An isoleucine lies at the heart of this site, in a nonpolar patch that the binder covers with phenylalanine and leucine side chains. It belongs to the target, the RNase III domain of ribonuclease 3 from Colwellia psychrerythraea.

Target sequence: LARLTKKLGYEFNEPLLLVQALTHRSAKGAHNERLEFLGDSILGFVIAEALYDKFPKHDEGDLTRMRSSLVKGVTLAEVARDFNLGECLILGPGELKSGGHHRESILEDAIEAIIGAVYLDSN

Starting minibinder, 65 residues: DNNYYLELSKKEIKELVELLEERIEALEAYVKGEGAPQLSQFLKPFVKFLIKLVKIILKRFKRKQ

Co-folded model of the target and the binder:
């Protein structure tokens, strides 16, 4: 995990938050679903605010499409891959055997959970 | 084969690259205490992380240009 925190550029005050963010629901313990919920909302707000400020004449449909393209699963999975997040995921045995550490949805959820974790830890 | 209307246009990709570049610049200035009131110390570490994240998104969209 030390390599991951270096790549993230953030040192956790509560390292268990990072562990939770990396824990899929298939594994035992506190999993990342609530952190994902928070992180998704935070990321959505940050992007929406930027779009609103830059494009005052674009309609809501355009803004929604643009936001979706920036924060869609494939985009967030690529962010997760740049951090080598798959190596750090805590998965249940069945999920690991099925290749869950490469799965787009699991990578997307984990990066969103990390966003939530960093937000809570830095507050 | 009519997937073109489901994808971003070249103009839209250029606009989103500009958005991300401008947002990164604003966030970096904010972290340095330039141009705006300082965030509380509780927000700077999060903003630094956001900058790294947005830079990765920007790199992806620059490849689409």
């Amino acid at each position: 995990l030390a390599r991951l925190t270096k790549k993230l550029g953030y040192e956790f005050n509560e390292p268990l938050l990072l562990v939770q963010a990396l824990t899929h629901r298939s594994a035992k313990g506190a999993h990342n679903e609530r952190l994902e919920f928070l992180g998704d909302s935070i990321l959505g707000f940050v992007i929406a605010e930027a779009l609103y400020d830059k494009f005052p004449k674009h309609d809501e449909g355009d803004l929604t499409r643009m936001r979706s393209s920036l924060v869609k699963g494939v985009t967030l999975a690529e962010v997760a891959r740049d951090f080598n997040l798959g190596e750090c995921l805590i998965l249940g045995p069945g999920e690991l055997k099925s290749g869950g550490h490469h799965r787009e949805s699991i990578l997307e959820d984990a990066i969103e959970a990390i966003i939530g974790a960093v937000y809570l830890d830095s507050n | 084969d009519n997937n073109y209307y489901l994808e971003l246009s070249k103009k839209e990709i250029k606009e989103l690259v500009e958005l991300l570049e401008e947002r990164i610049e604003a966030l970096e200035a904010y972290v340095k205490g330039e141009g705006a009131p300082q965030l509380s110390q509780f927000l700077k570490p999060f903003v630094k992380f956001l900058i790294k994240l947005v830079k990765i998104i920007l790199k992806r969209f620059k490849r689409k240009q």

Every effect described here rests on how a structure predictor rates the interface, so structures and outcomes alike are computed, not measured. Each design is made from and compared with the template, the best sequence so far.

## Design 1: position 52

Q: What follows from mutating lysine 52 to glutamine, in the binder's second helix?

A: The mutation is expected to reduce affinity sharply. Lys52 lies against the target's Leu8 and Gly9, whereas the glutamine variant cannot be placed reliably. Lysine's length or charge may matter here.

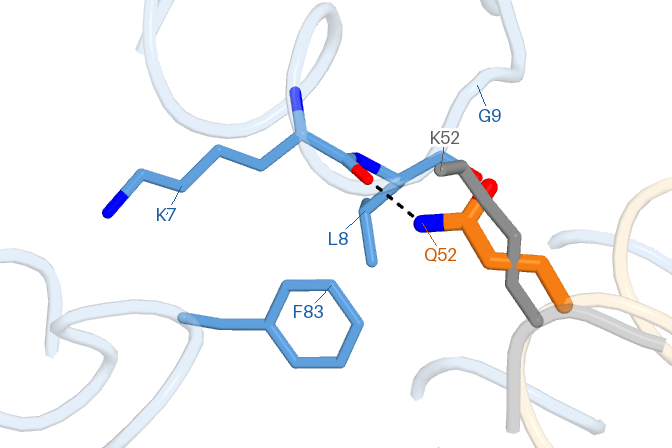
Lysine 52 to glutamine, with the old side chain gray, the new one orange and target residues, including Leu8 and Gly9, blue. In every panel, a dashed line is a polar contact in that particular model; the text goes by what most predictions agree on, which may be fewer bonds.

## Design 2: positions 16 and 60

Q: How about leucine 16 to isoleucine in the first helix, with arginine 60 to proline in the second?

A: The pair is expected to hurt badly. Leu16 touches target Met66 and Leu70, while Arg60 meets target Thr75 and forms a salt bridge with Glu78. No dependable complex emerges afterward. Proline lacks the backbone hydrogen that a helix uses, making it a likely culprit, though isoleucine may share the blame.

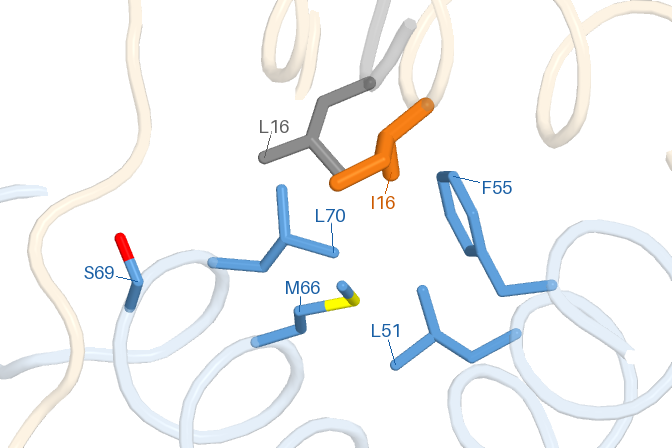
Leucine 16 to isoleucine, near target Met66 and Leu70.

## Design 3: positions 45 and 49

Q: Suppose the second helix takes proline 45 to phenylalanine and phenylalanine 49 to tryptophan?

A: This is expected to reduce affinity. Pro45 rests on target Tyr10, and Phe49 nestles among target Leu8, Ile114, Val118 and the central isoleucine, Ile115. The larger replacements may crowd these surfaces, but their placement is uncertain.

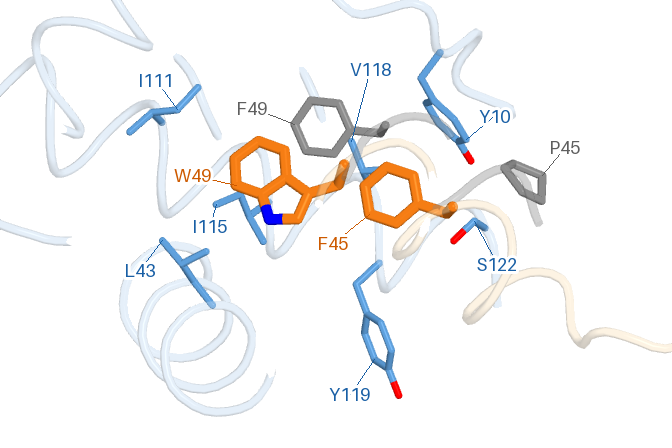
Proline 45 to phenylalanine and phenylalanine 49 to tryptophan, laid onto the template's pose near target Tyr10, Ile115 and Val118.

## Design 4: position 61

Q: What does phenylalanine 61 to proline do, late in the second helix?

A: It is expected to hurt a great deal. The Phe61 ring covers target Ser69 and Leu70, and the variant has no convincing bound arrangement. Proline probably both removes that cover and distorts the helix.

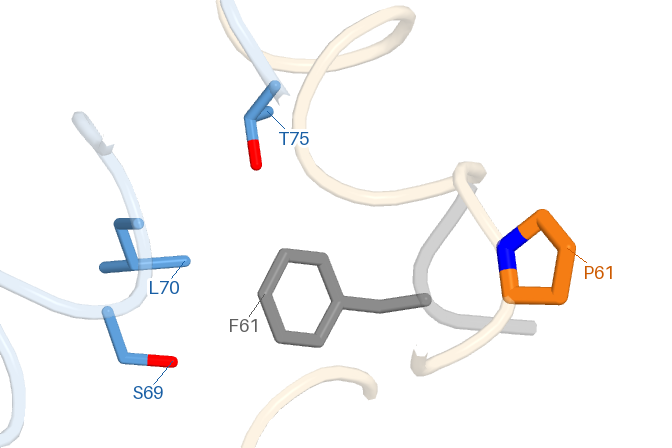
Phenylalanine 61 to proline, beside target Ser69, Leu70 and Thr75.

## Design 5: positions 19 and 50

Q: And leucine 19 to proline with leucine 50 to glutamine, one in each helix?

A: Together they are expected to reduce affinity greatly. Leu19 fits against target Ala50, Leu51 and Lys54, while binder Leu50 only grazes target Val46. The new contacts cannot be read with confidence. A mid-helix proline and a polar replacement for leucine could each unsettle the binder's fold.

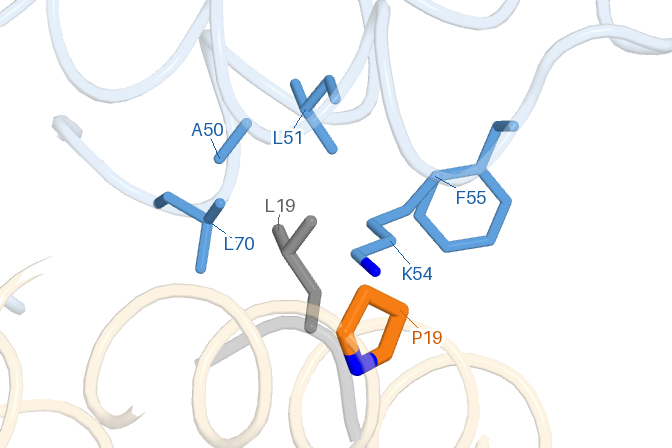
Leucine 19 to proline, facing target Ala50, Leu51 and Lys54.

## Design 6: position 46

Q: What comes of phenylalanine 46 to aspartate, early in the second helix?

A: Aspartate is expected to hurt. Phe46 sits among the target's Ile42, Ile115, Val118 and Tyr119. The variant's position is unresolved, but a small charged group presumably suits this oily patch poorly, since it gives up water without gaining a counter-charge.

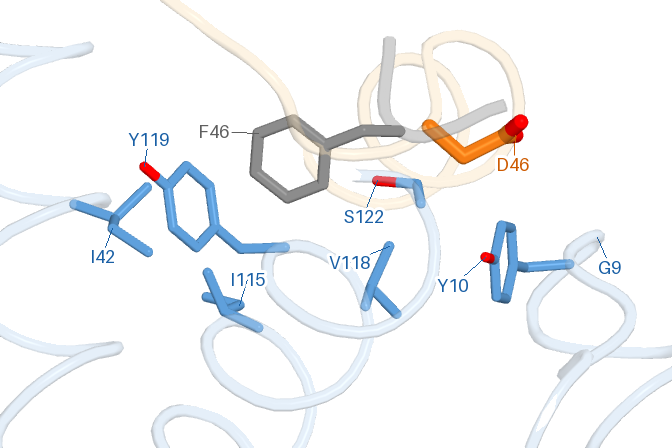
Phenylalanine 46 to aspartate, among target Ile42, Ile115, Val118 and Tyr119.

## Design 7: positions 53 and 61

Q: How does the second helix fare with leucine 53 to tyrosine and phenylalanine 61 to lysine?

A: The combination is expected to reduce affinity steeply. Leu53 contacts target Ile115, and Phe61 target Ser69 and Leu70; no trustworthy fit is found for the variant. Tyrosine may be too bulky, or lysine too polar, and this design cannot separate the two.

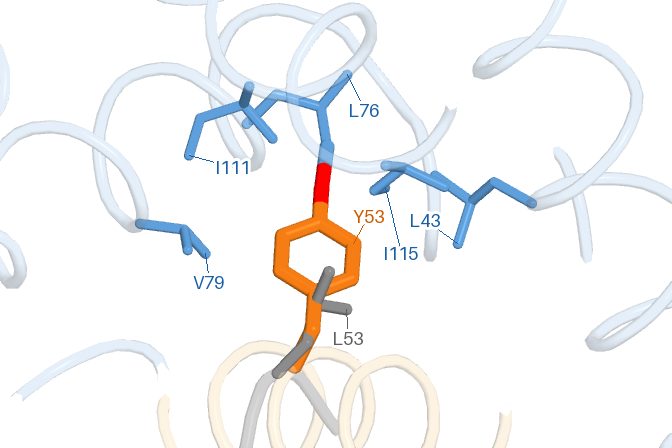
Leucine 53 to tyrosine, near target Val79, Ile111 and Ile115.

## Design 8: positions 42 and 52

Q: What about phenylalanine 42 to tyrosine in the connecting loop, plus lysine 52 to arginine?

A: These mutations are expected to hurt. Phe42 has no consistent partner in the template, Lys52 adjoins target Leu8 and Gly9, and the variant's placement is doubtful. Keeping a positive charge at 52 does not protect this design, although the tyrosine could be responsible.

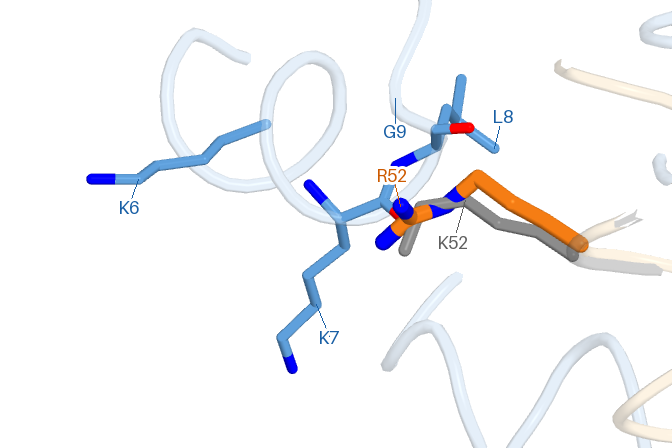
Lysine 52 to arginine, alongside target Lys7, Leu8 and Gly9.

## Design 9: positions 19 and 20

Q: In the first helix, what is the effect of leucine 19 to valine with leucine 20 to tyrosine?

A: The change is expected to reduce affinity. Leu19 reaches target Ala50, Leu51 and Lys54, and Leu20 reaches target Leu70. With no reliable model of the variant, we can only infer that valine is too short, tyrosine too large, or both.

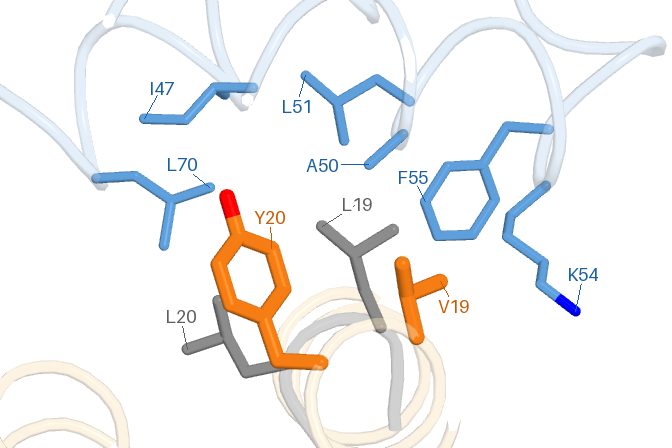
Leucine 19 to valine and leucine 20 to tyrosine, opposite target Ala50, Leu51, Lys54 and Leu70.

## Design 10: positions 8 and 45

Q: What if the binder takes leucine 8 to threonine, in its opening loop, and proline 45 to leucine?

A: That is expected to hurt severely. Binder Leu8 leans on target Ser69, and Pro45 on target Tyr10; where their replacements sit is unclear. Proline often suits the start of a helix, so its loss may matter, but neither mutation is tested alone.

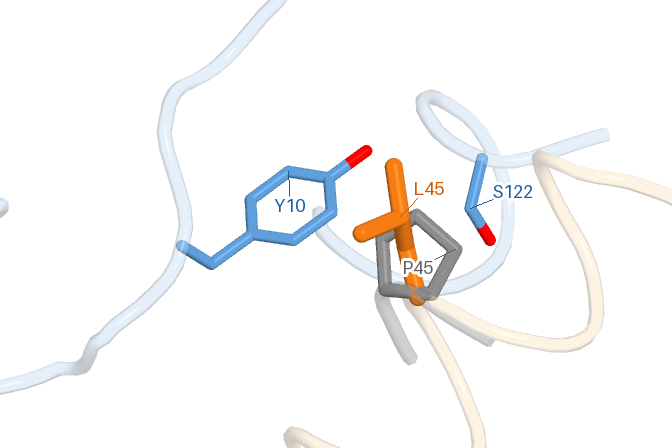
Proline 45 to leucine, near target Tyr10 and Ser122.

## Design 11: position 49

Q: How does phenylalanine 49 to tyrosine compare with the template?

A: The added hydroxyl is expected to reduce affinity. Phe49 is surrounded by target Leu8, Ile114, Ile115 and Val118, whose side chains offer no hydrogen bond. The variant yields no firm pose, but the cost of burying a polar group is a plausible cause. The starting sequence remains the template.

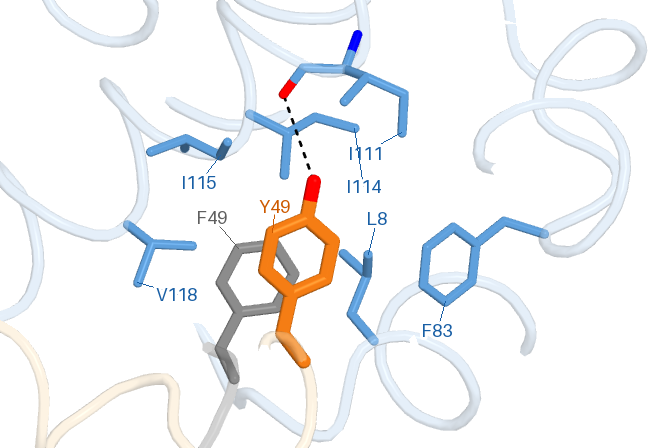
Phenylalanine 49 to tyrosine, among target Leu8, Ile114, Ile115 and Val118.

## Design 12: positions 23 and 53

Q: What happens with arginine 23 to leucine in the first helix and leucine 53 to isoleucine in the second?

A: The pair is expected to enhance affinity greatly, and both mutations enter the template. Position 23 trades a salt bridge with target Glu49 for contact with Val46, while keeping Ala50. Ile53 retains target Ile115 and adds Val79. Elsewhere, binder Leu19 gains target Phe55, and binder Gln38 gains target Glu49. A closer nonpolar fit seems the explanation, though neither mutation can claim it alone.

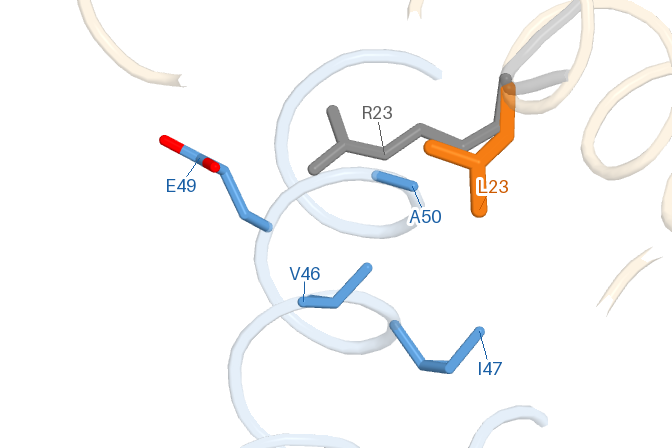
Arginine 23 to leucine, facing target Val46, Glu49 and Ala50.

## Design 13: position 63

Q: Near the binder's C-terminus, what does arginine 63 to lysine do?

A: It is expected to leave affinity about the same, so the template keeps arginine. Arg63 forms a salt bridge with target Glu78, whereas lysine finds no lasting partner. That bridge apparently contributes little.

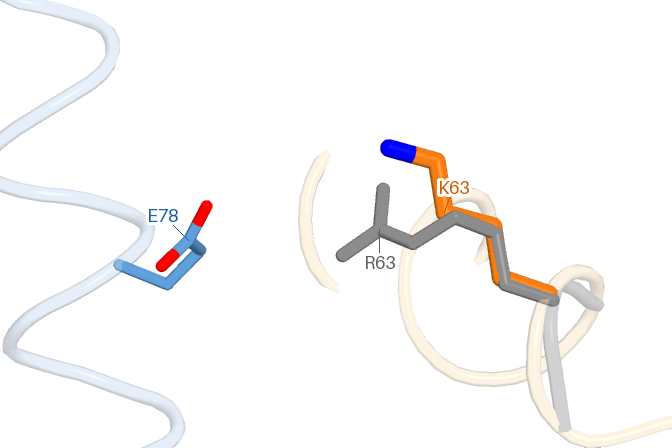
Arginine 63 to lysine, with target Glu78.

## Design 14: position 43

Q: In the connecting loop, what follows from leucine 43 to serine?

A: Serine is expected to help, and it joins the template. Leu43 simply rests against target Asn123. Ser43 tucks against target Ser122, hydrogen bonds to its side chain and backbone, and makes a backbone hydrogen bond to Asn123. A small polar residue seems to suit this polar edge. Meanwhile binder Tyr4 picks up target Arg65, and binder Gln38 leaves target Glu49.

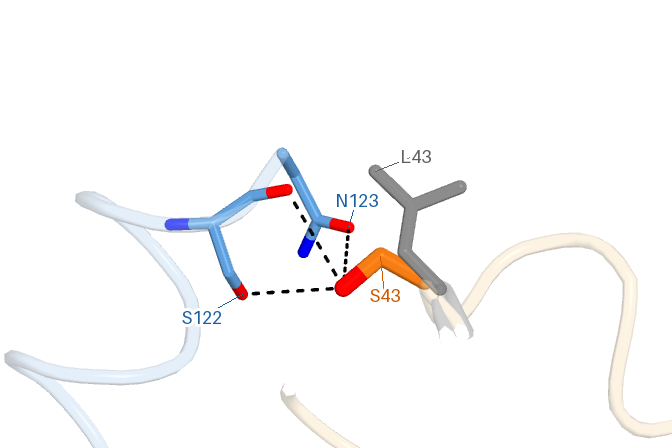
Leucine 43 to serine, beside target Ser122 and Asn123.

## Design 15: positions 4 and 60

Q: How about tyrosine 4 to aspartate, in the opening loop, with arginine 60 to isoleucine?

A: Little change in affinity is expected, and neither mutation is kept. Position 4 lets go of target Arg65. Arg60 touches target Val74, Thr75 and Glu78, but Ile60 touches only Glu78, without the salt bridge. Binder Arg63 also loses its bridge to that glutamate. The contacts do not explain why these losses cost so little.

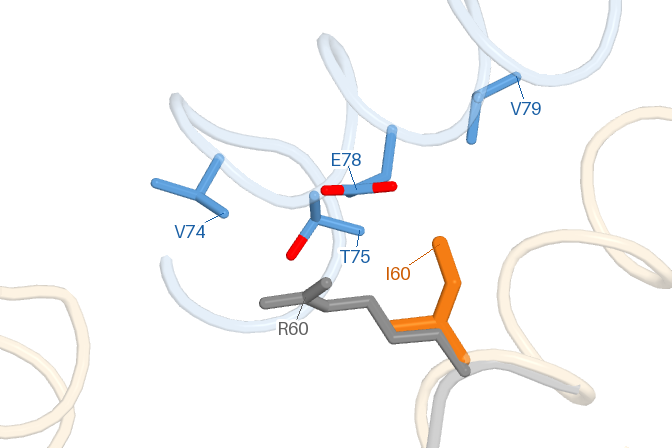
Arginine 60 to isoleucine, near target Val74, Thr75 and Glu78.

## Design 16: position 60

Q: And arginine 60 to isoleucine by itself?

A: This is expected neither to help nor to hurt, and the template stands. Ile60 again keeps only its contact with target Glu78, minus the salt bridge. Binder Tyr4 and Ile53 slip away from target Arg65 and Val79, respectively. The charge at 60 looks dispensable, which suggests that design 2 suffers from something other than its loss.

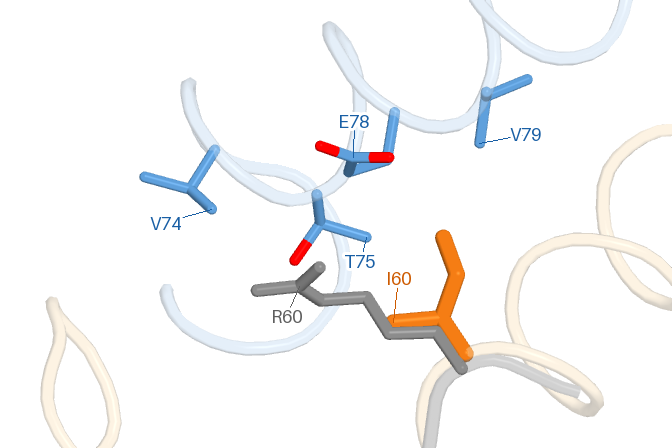
Arginine 60 to isoleucine, with target Val74, Thr75, Glu78 and Val79.

## Design 17: position 39

Q: What comes of leucine 39 to tyrosine, in the connecting loop?

A: Tyrosine is expected to enhance affinity and is carried into the template. Leu39 makes no regular contact with the target, and Tyr39 merely brushes its Glu49, while binder Tyr4 loses target Arg65. These contacts do not account for the gain.

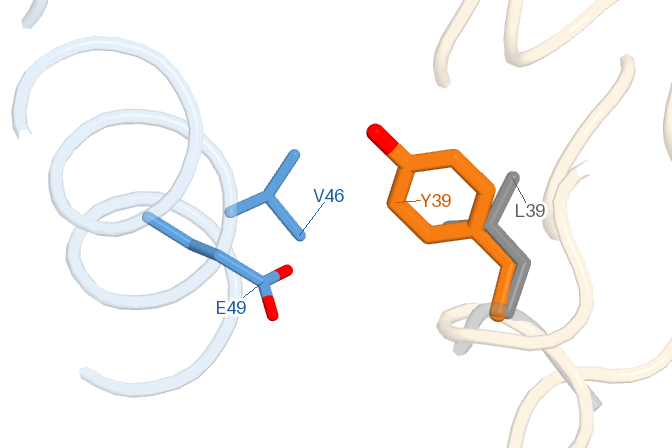
Leucine 39 to tyrosine, near target Val46 and Glu49.

## Design 18: position 22

Q: In the first helix, what does glutamate 22 to aspartate do?

A: Affinity is expected to hold roughly steady, and glutamate stays. Both acids form a salt bridge with target Lys54, whose flexible side chain can probably accommodate either length.

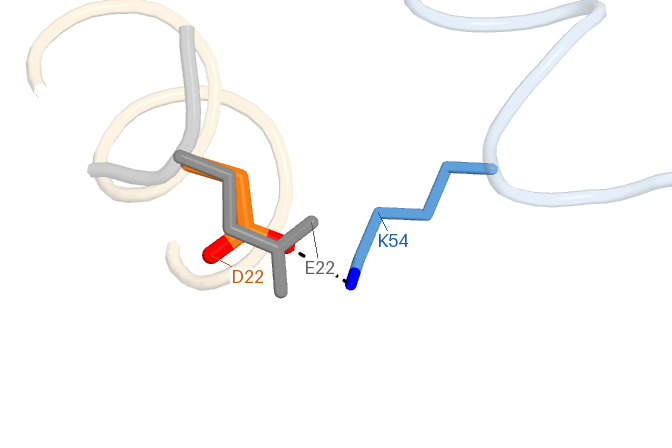
Glutamate 22 to aspartate, with target Lys54.

## What this target wants

The best overall is design 17, which carries arginine 23 to leucine, leucine 39 to tyrosine, leucine 43 to serine and leucine 53 to isoleucine. Together they are expected to enhance affinity greatly over the start, and the interface is modelled with confidence.

Final sequence: DNNYYLELSKKEIKELVELLEELIEALEAYVKGEGAPQYSQFSKPFVKFLIKIVKIILKRFKRKQ

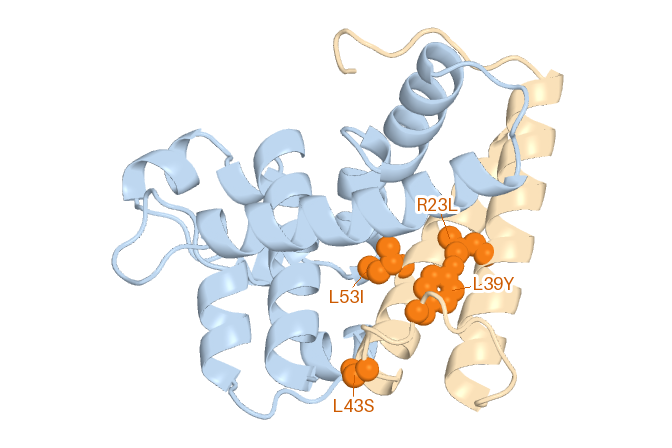
The whole final complex, with the target pale blue, the binder pale orange and side chains that differ from the start as orange spheres.

The predictions favor two intact helices with a closely fitted nonpolar face. On the binder's second helix, that means Phe46 and Phe49 around target Ile115, Phe61 over target Leu70, and Lys52 beside target Leu8 and Gly9. Binder Leu16, Leu19, Leu20, Leu23, Pro45 and Ile53 are also favored, though the evidence comes only from paired mutations.

In the connecting loop, the predictions prefer serine at 43, hydrogen bonding to target Ser122, and tyrosine at 39 for reasons that remain unclear. The salt-bridging binder positions 22, 60 and 63 tolerate aspartate, isoleucine and lysine, respectively. The predictions weigh against new prolines within the helices, glutamine at 52, and charged or polar groups where Phe46 and Phe49 meet the target's nonpolar patch.